Side-chain changes in a minibinder for a YprB ribonuclease H-like domain

The surface covered by this 75-residue helical minibinder was built largely from loops, with acidic side chains in one part, basic ones in another and exposed hydrophobic patches among them. It belongs to the YprB ribonuclease H-like domain-containing protein from the Parcubacteria group. All structures and effects on binding were computed from a model's assessment of the interface, and none was measured.

Target sequence: MSREVVFDIETQNTFEEVGAGNHRGLRVSLVVAYSYEDDTFRSFREEQLKDLWPLLERAERIIGYNSKFFDVPVLQNYYTGDLSRIPHLDLLEEIRRSAGFRPKLDDIARATLNTQKSGHGLEAVEWFKQVEWDKIEKYCTDDVRITRDVYEYGKTHKQVFYPDMTGNIKPIAVKFGLERVVANSEGIAAGTGMNLTLPF

Starting binder: MTTREKLEKILEQLEKYKDQDPNTKEIYNKIKKYLESGKFNESAEFREKVIAFAYEYAFGNYPDEAYKRLKEVLS

Predicted starting complex, target first:
């Protein structure tokens, strides 16, 4: 039984509100995590993050989309340890390594799985301000489900697809397989989590 | 780091793959034009908005919305 966890976060605010590069100013509205071990989706509001940490710490690895550069830096505001020590597959990191650019998850999902998303990204921040928790949860859960399904496809087939500007479907070779994982910081310190850099 | 330097760093990131993604090429060109124009010096508030959307597009959680906003404000 796999102990992998797929996750995604939504925030209460945006970089427009707190300033570019200011992850410390961003606050979590909701985290959704899918556990392969339990075959369940769980939601965690900002005040429930203490219940999230054991799930992430137990994970064989955590899986997200742009999660090394966005989700983890935001979650780090709440976690006293070092989240970068947790084994981590960022699907975007692997896709960019092969494709050379940042495809949208929605485009990958449509081209690879024939799945359509509804809703817009910043709507989750507006829903937080409007106290629309059901909408935030549905949106974030859908993102986690899609991330999981893209992960499973790419792991099995060694590729995912994206539509180019003309609508032609192009393959992107990916390497989502479980690598040998060092439980301490050695593998992470070797630069797996630091291959992409934020300019500020 | 100055506002100009921040935008230049974001452009460096976008330049790496602008020729492989038409939306990124469009955003790259719009930001570059803005940075070189007299409009760059007209409003500190507007500069911070552009930088925030550019950062969101390149590194953030909401790149689709950032794309739409950059097209709108840098039209």
């Amino acid at each position: 039984m796999s102990r992998e966890v797929v996750f995604d976060i939504e925030t209460q605010n945006t970089f427009e509100e707190v300033g570019a590069g200011n992850h410390r100013g961003l606050r979590v509205s909701l985290v959704v995590a899918y556990s392969y071990e339990d075959d369940t989706f769980r939601s965690f509001r900002e005040e429930q993050l203490k219940d999230l940490w054991p799930l992430l710490e137990r994970a064989e690895r955590i899986i997200g989309y742009n999660s090394k550069f966005f989700d983890v830096p935001v979650l780090q505001n709440y976690y006293t340890g070092d989240l970068s020590r947790i084994p981590h597959l960022d699907l975007l990191e692997e896709i960019r390594r092969s494709a050379g650019f940042r495809p949208k998850l929605d485009d990958i999902a449509r081209a690879t799985l024939n799945t359509q998303k509804s809703g817009h990204g910043l709507e989750a921040v507006e829903w937080f301000k409007q106290v629309e928790w059901d909408k935030i949860e549905k949106y974030c859960t859908d993102d986690v489900r899609i991330t999981r399904d893209v992960y499973e496809y790419g792991k099995t087939h060694k590729q995912v697809f994206y539509p180019d500007m003309t609508g032609n479907i192009k393959p992107i070779a990916v390497k989502f397989g479980l690598e040998r994982v060092v439980a301490n910081s050695e593998g992470i310190a070797a630069g797996t989590g630091m291959n992409l850099t934020l300019p500020f | 780091m100055t506002t100009r330097e921040k935008l230049e760093k974001i452009l460096e990131q976008l330049e790496k793959y602008k020729d492989q993604d038409p939306n990124t090429k469009e955003i790259y060109n719009k930001i570059k034009k803005y940075l070189e124009s007299g409009k760059f010096n007209e409003s500190a508030e507007f500069r911070e908005k552009v930088i925030a959307f550019a950062y969101e597009y390149a590194f953030g959680n909401y790149p689709d919305e950032a794309y739409k906003r950059l097209k709108e404000v840098l039209s």

Binder helix 1 lay against the target's C-terminal Pro199 and Phe200 and the region around Arg96 and Phe101. Helix 4 covered target Phe15 and Glu16, while the following loop and helix 5 reached target Glu10, Lys104 and Leu122. Each mutant was compared with its parent, the best design up to that point, and all mutations were in the binder.

1. The mutation p.Asp21Asn removed the charge from a loop residue that rested against target Phe101. Computed binding went down. Asn21 touched target Gly100 as well as Phe101, but the binder shifted, separating its Tyr17 from target Phe101 and its Pro22 from target Met165. The rearrangement may have cost more than the new contacts returned, and the starting design remained the parent.

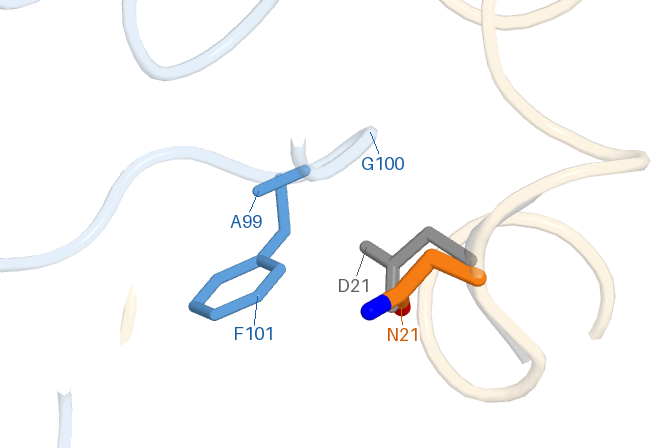
The p.Asp21Asn site by target Gly100 and Phe101, with the old binder overlaid on the new pose, the old side chain gray, the new one orange and target residues blue. Each close-up shows one of several predicted models, with close polar atoms joined by dashes; only those that persist from model to model count as bonds in the text.

2. In helix 4, p.Lys49Arg was paired with p.Phe59Gln. Lys49 had only grazed target Glu16, whereas Phe59 lay against target Leu198 and Pro199. Computed binding fell, and the pair was dropped. Arg49 formed a salt bridge with Glu16, and Gln59 retained a backbone hydrogen bond to target Asn66 but lost the ring's nonpolar contacts. That loss seemed the likelier cause, though neither mutation was tested alone.

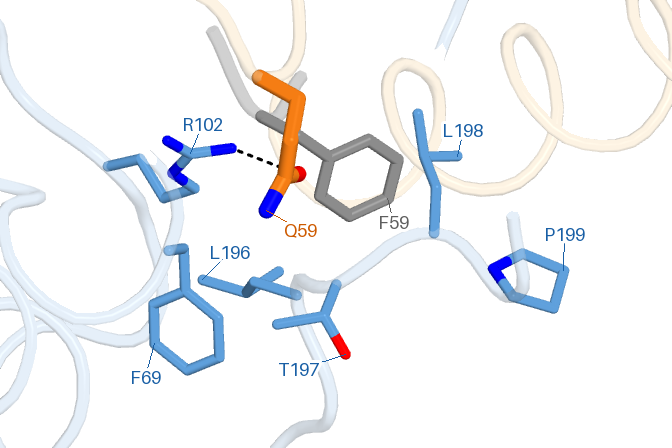
The p.Phe59Gln site among target Phe69, Arg102, Leu198 and Pro199.

3. With p.Glu56Arg, the charge was reversed on a helix 4 residue that leaned on target Phe15. This sent computed binding down, and Glu56 stayed. The arginine traded Phe15 for a salt bridge to target Glu16, and the binder moved, losing contacts with target Phe101 and Met165. The new charge pair apparently did not compensate for the disturbed fit.

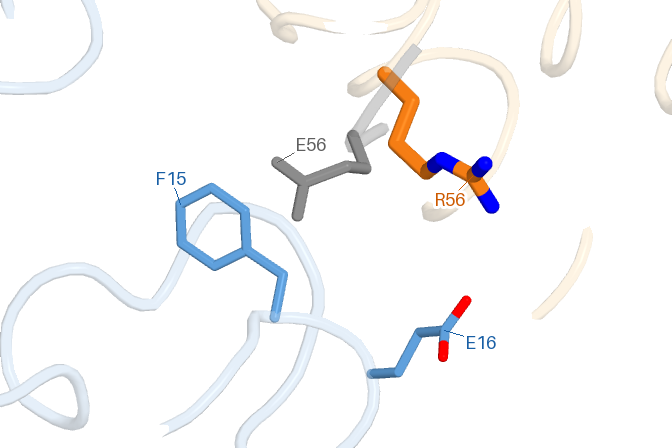
The p.Glu56Arg site beside target Phe15 and Glu16.

4. In helix 5, p.Glu65Leu replaced a glutamate that sat against target Leu122. Computed binding went up sharply, and this mutant became the parent. Leu65 met the same leucine, plausibly a better partner for a hydrocarbon side chain than for a carboxylate, which prefers water. Elsewhere, binder Glu56 gained a hydrogen bond to the backbone of target Phe15 and binder Tyr62 reached target Ala124, although helix 1 lost contact with target Gly100.

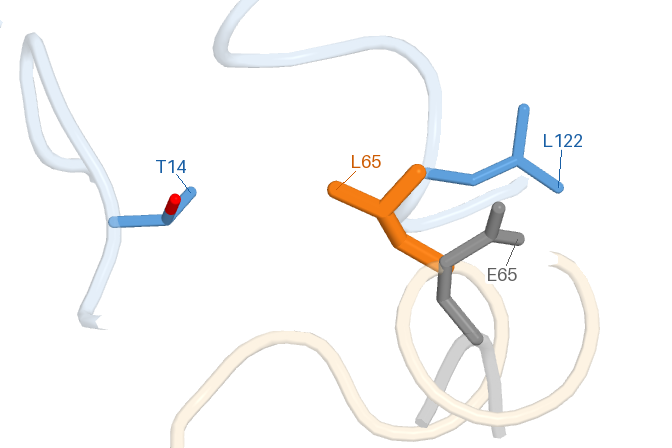
The p.Glu65Leu site with target Thr14 and Leu122.

5. Next door, p.Asp64Ser took away an aspartate that formed a salt bridge with target Lys104. Computed binding was essentially unchanged, so the parent stood. Ser64 hydrogen-bonded to target Glu123 through both side chain and backbone, which suggested an even trade of polar interactions.

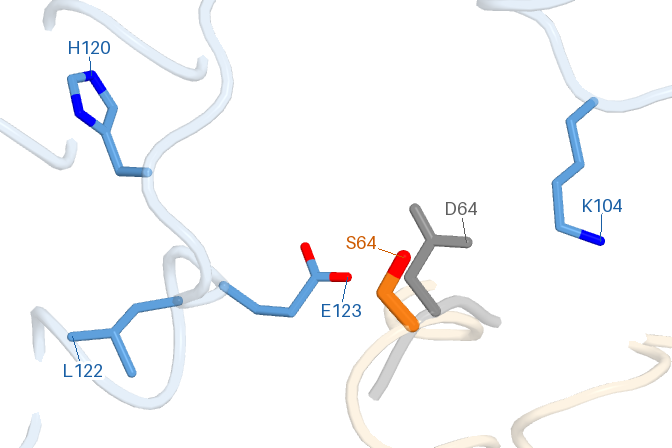
The p.Asp64Ser site near target Lys104 and Glu123.

6. The mutation p.Glu56Leu put a nonpolar side chain in place of the glutamate that now both touched target Phe15 and hydrogen-bonded to its backbone. Computed binding went down steeply, and the mutant was discarded. The binder could not be placed reliably, leaving no new contacts to interpret. Neither leucine nor arginine has a side chain that can accept a hydrogen bond as glutamate does, which may explain why both fared worse here.

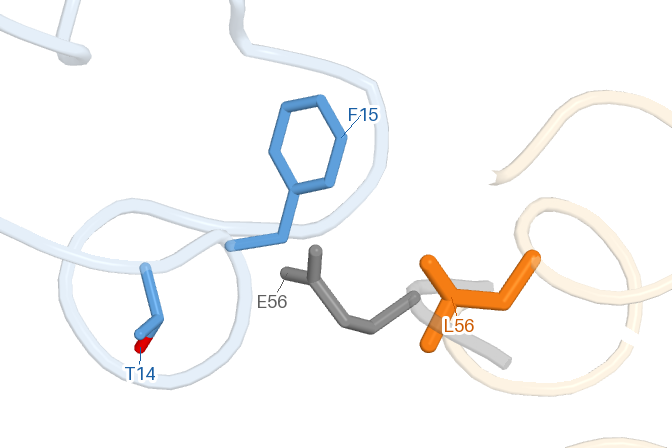
The p.Glu56Leu site with target Thr14 and Phe15.

7. One helical turn earlier, p.Phe53Leu removed an aromatic ring lying against target Glu16. Computed binding rose, and the mutation was carried forward. Leu53 kept that contact, binder Lys49 also settled onto Glu16, and binder Ala52 exchanged target Phe15 for Gly19. The smaller side chain probably let helix 4 sit more comfortably on this stretch.

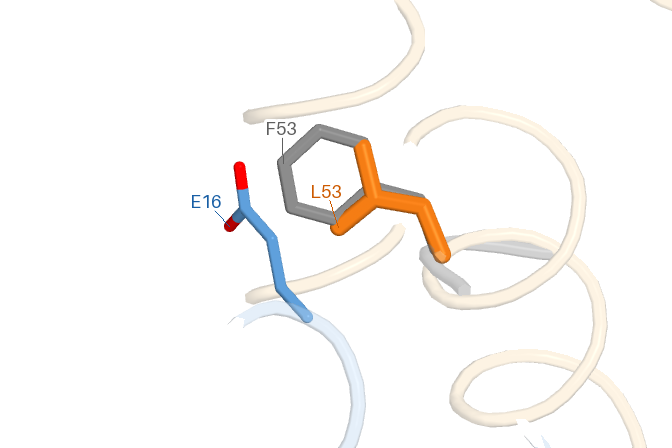
The p.Phe53Leu site next to target Glu16.

8. Helix 1 received p.Gln13Glu and p.Tyr17Lys together. Gln13 had scarcely reached target Arg96, and Tyr17 lay on target Phe101 and Arg102. Computed binding went up, and both passed into the parent. Glu13 made a salt bridge with Arg96 and touched Arg102, while Lys17 preserved the tyrosine's contacts and added a hydrogen bond to the Arg102 backbone. An acid suits these arginines, and lysine offers a nonpolar stem with a hydrogen-bond donor at its tip, so either or both could have helped.

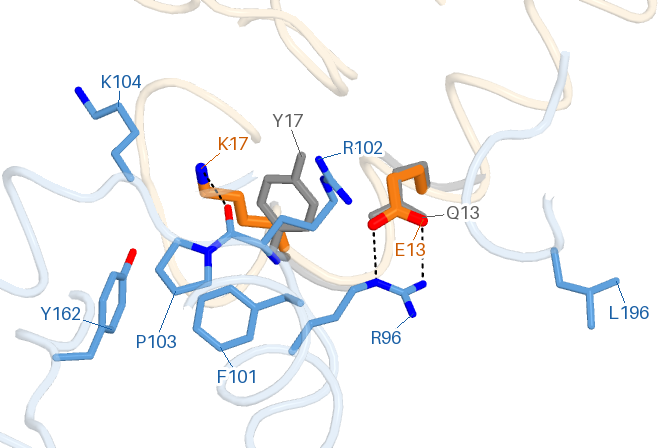
The p.Gln13Glu and p.Tyr17Lys sites with target Arg96, Phe101 and Arg102.

9. The next mutant combined p.Lys9Met in helix 1 with p.Ile51Asp in helix 4. Lys9 had rested on target Pro199, and Ile51 brushed target Ala20 and Phe200. Computed binding held level, and neither was kept. Met9 found no consistent partner, and Asp51 only skimmed Ala20. Binder Lys6 and Ile10 came away from Phe200, hinting that these contacts with the target's tail contributed little.

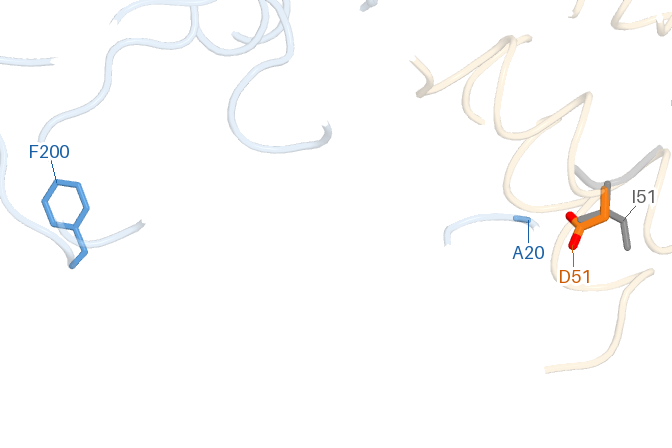
The p.Ile51Asp site near target Ala20 and Phe200.

10. In helix 4, p.Lys49Thr shortened a side chain that lay along target Glu16. There was no appreciable change in computed binding, and the parent was retained. Thr49 hardly reached Glu16, and binder Tyr55 lost its hydrogen bond to the backbone of target Phe200, so neither interaction appeared essential.

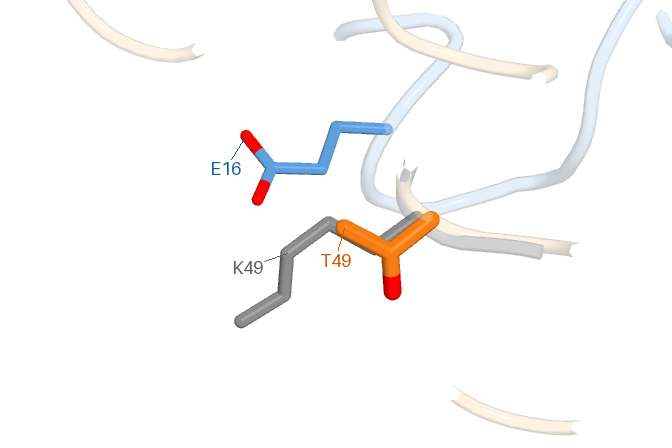
The p.Lys49Thr site beside target Glu16.

11. Near the end of helix 1, p.Asp19His altered a residue in marginal contact with target Met165. Computed binding stayed about where it was, and the mutation was left behind. His19 was just as peripheral, which probably explained the indifference to both its ring and the lost charge.

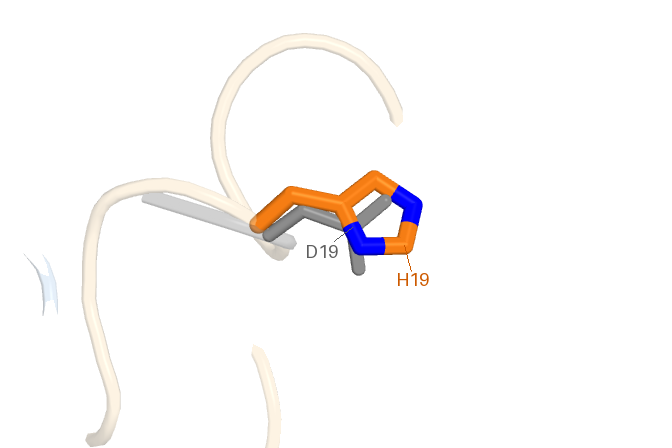
The p.Asp19His site, with no target residue near enough to be drawn.

12. Also in helix 1, p.Lys9Phe accompanied p.Lys16Arg. Lys9 had contacted target Pro199, and Lys16 sat near the similarly charged target Arg96. The pair left computed binding much the same and was not adopted. Phe9 spread across target Leu198, Pro199 and Phe200, but binder Phe59 lost Pro199, so one ring may simply have displaced another. Arg16 still held a positive charge close to Arg96.

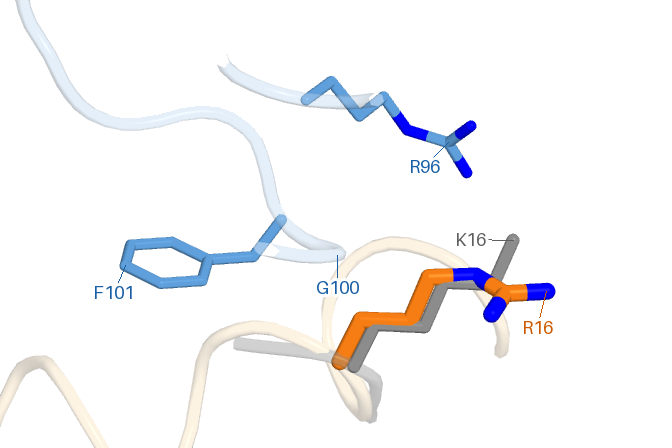
The p.Lys16Arg site with target Arg96, Gly100 and Phe101.

13. The mutations p.Lys6Met and p.Asp21Leu made two charged positions nonpolar. Lys6, in helix 1, had lain against target Phe200, and the loop residue Asp21 was close to another acid, target Asp107. Computed binding dropped, and the parent stayed. Met6 merely grazed target Ala20, Leu21 made little contact with target Asp107 or Met165, and binder Lys17 no longer lay against target Arg102. Since asparagine also did worse at position 21, the aspartate may support the loop's shape, but its effect could not be separated from that of position 6.

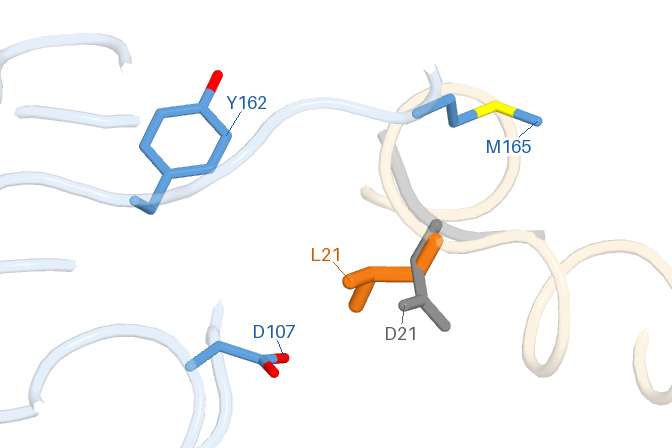
The p.Asp21Leu site near target Asp107, Tyr162 and Met165.

14. At the tip of helix 1, p.Gln20Arg replaced a glutamine that touched target Phe101 and hydrogen-bonded through its backbone to target Tyr162. Computed binding hardly moved, and Gln20 was kept. Arg20 engaged the same two residues, now bonding to Tyr162 through its side chain, presumably an equivalent arrangement.

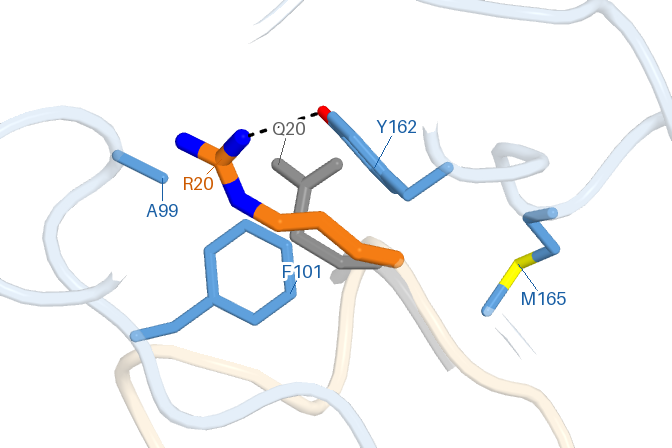
The p.Gln20Arg site with target Phe101 and Tyr162.

15. The mutation p.Asp19Ser came with p.Lys30Ala in helix 2. Asp19 had brushed target Met165, while Lys30 had no regular partner on the target. Computed binding remained level, and the pair was not taken up. Ser19 and Ala30 were no more engaged than their predecessors, as expected for positions at or beyond the rim of the interface.

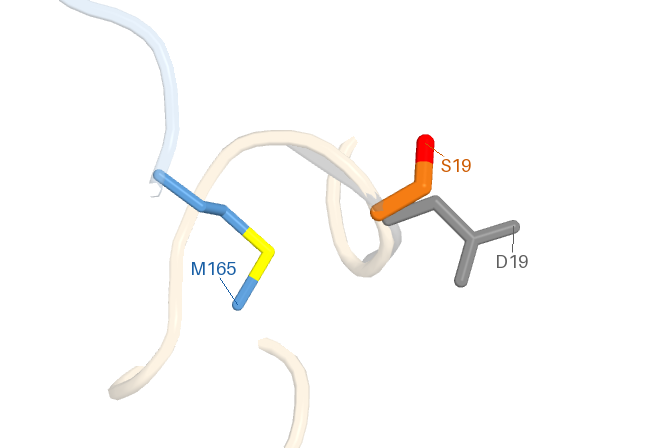
The p.Asp19Ser site near target Met165.

The best design overall was mutant 8, which carried p.Gln13Glu, p.Tyr17Lys, p.Phe53Leu and p.Glu65Leu. Its computed binding was far above that of the start, and its interface was predicted with confidence.

Final binder: MTTREKLEKILEELEKKKDQDPNTKEIYNKIKKYLESGKFNESAEFREKVIALAYEYAFGNYPDLAYKRLKEVLS

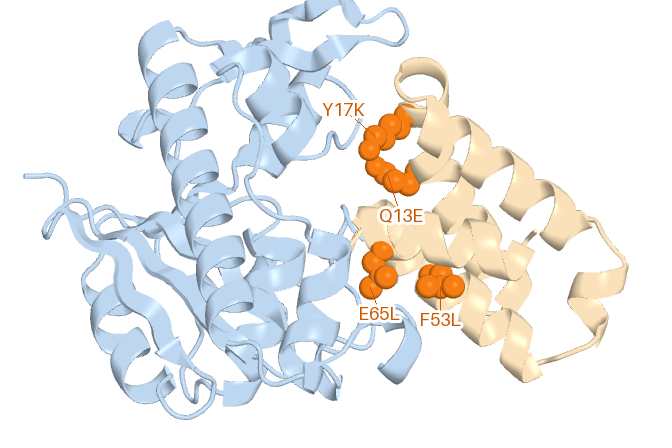
The whole final complex, with the target pale blue, the binder pale orange and side chains that differ from the start as orange spheres.

Against this target, the predictions favored leucine at binder position 65, first seen against target Leu122, although that contact was not evident in the final model. They also favored leucine over phenylalanine at position 53, beside target Glu16, and the binder pair Glu13 and Lys17 facing target Arg96 and Arg102. Binder Glu56 was preferred at target Phe15, as was Asp21 in the loop and, less certainly, Phe59 on target Leu198 and Pro199. Binder Tyr55, Asn61 and Tyr62 supplied packing and hydrogen bonds but were never varied, while positions 9, 16, 19, 20, 30, 49, 51 and 64 each tolerated a substitution. The predictions argued against leucine or arginine at 56, against neutralizing Asp21, and against giving up nonpolar contacts for a salt bridge to target Glu16.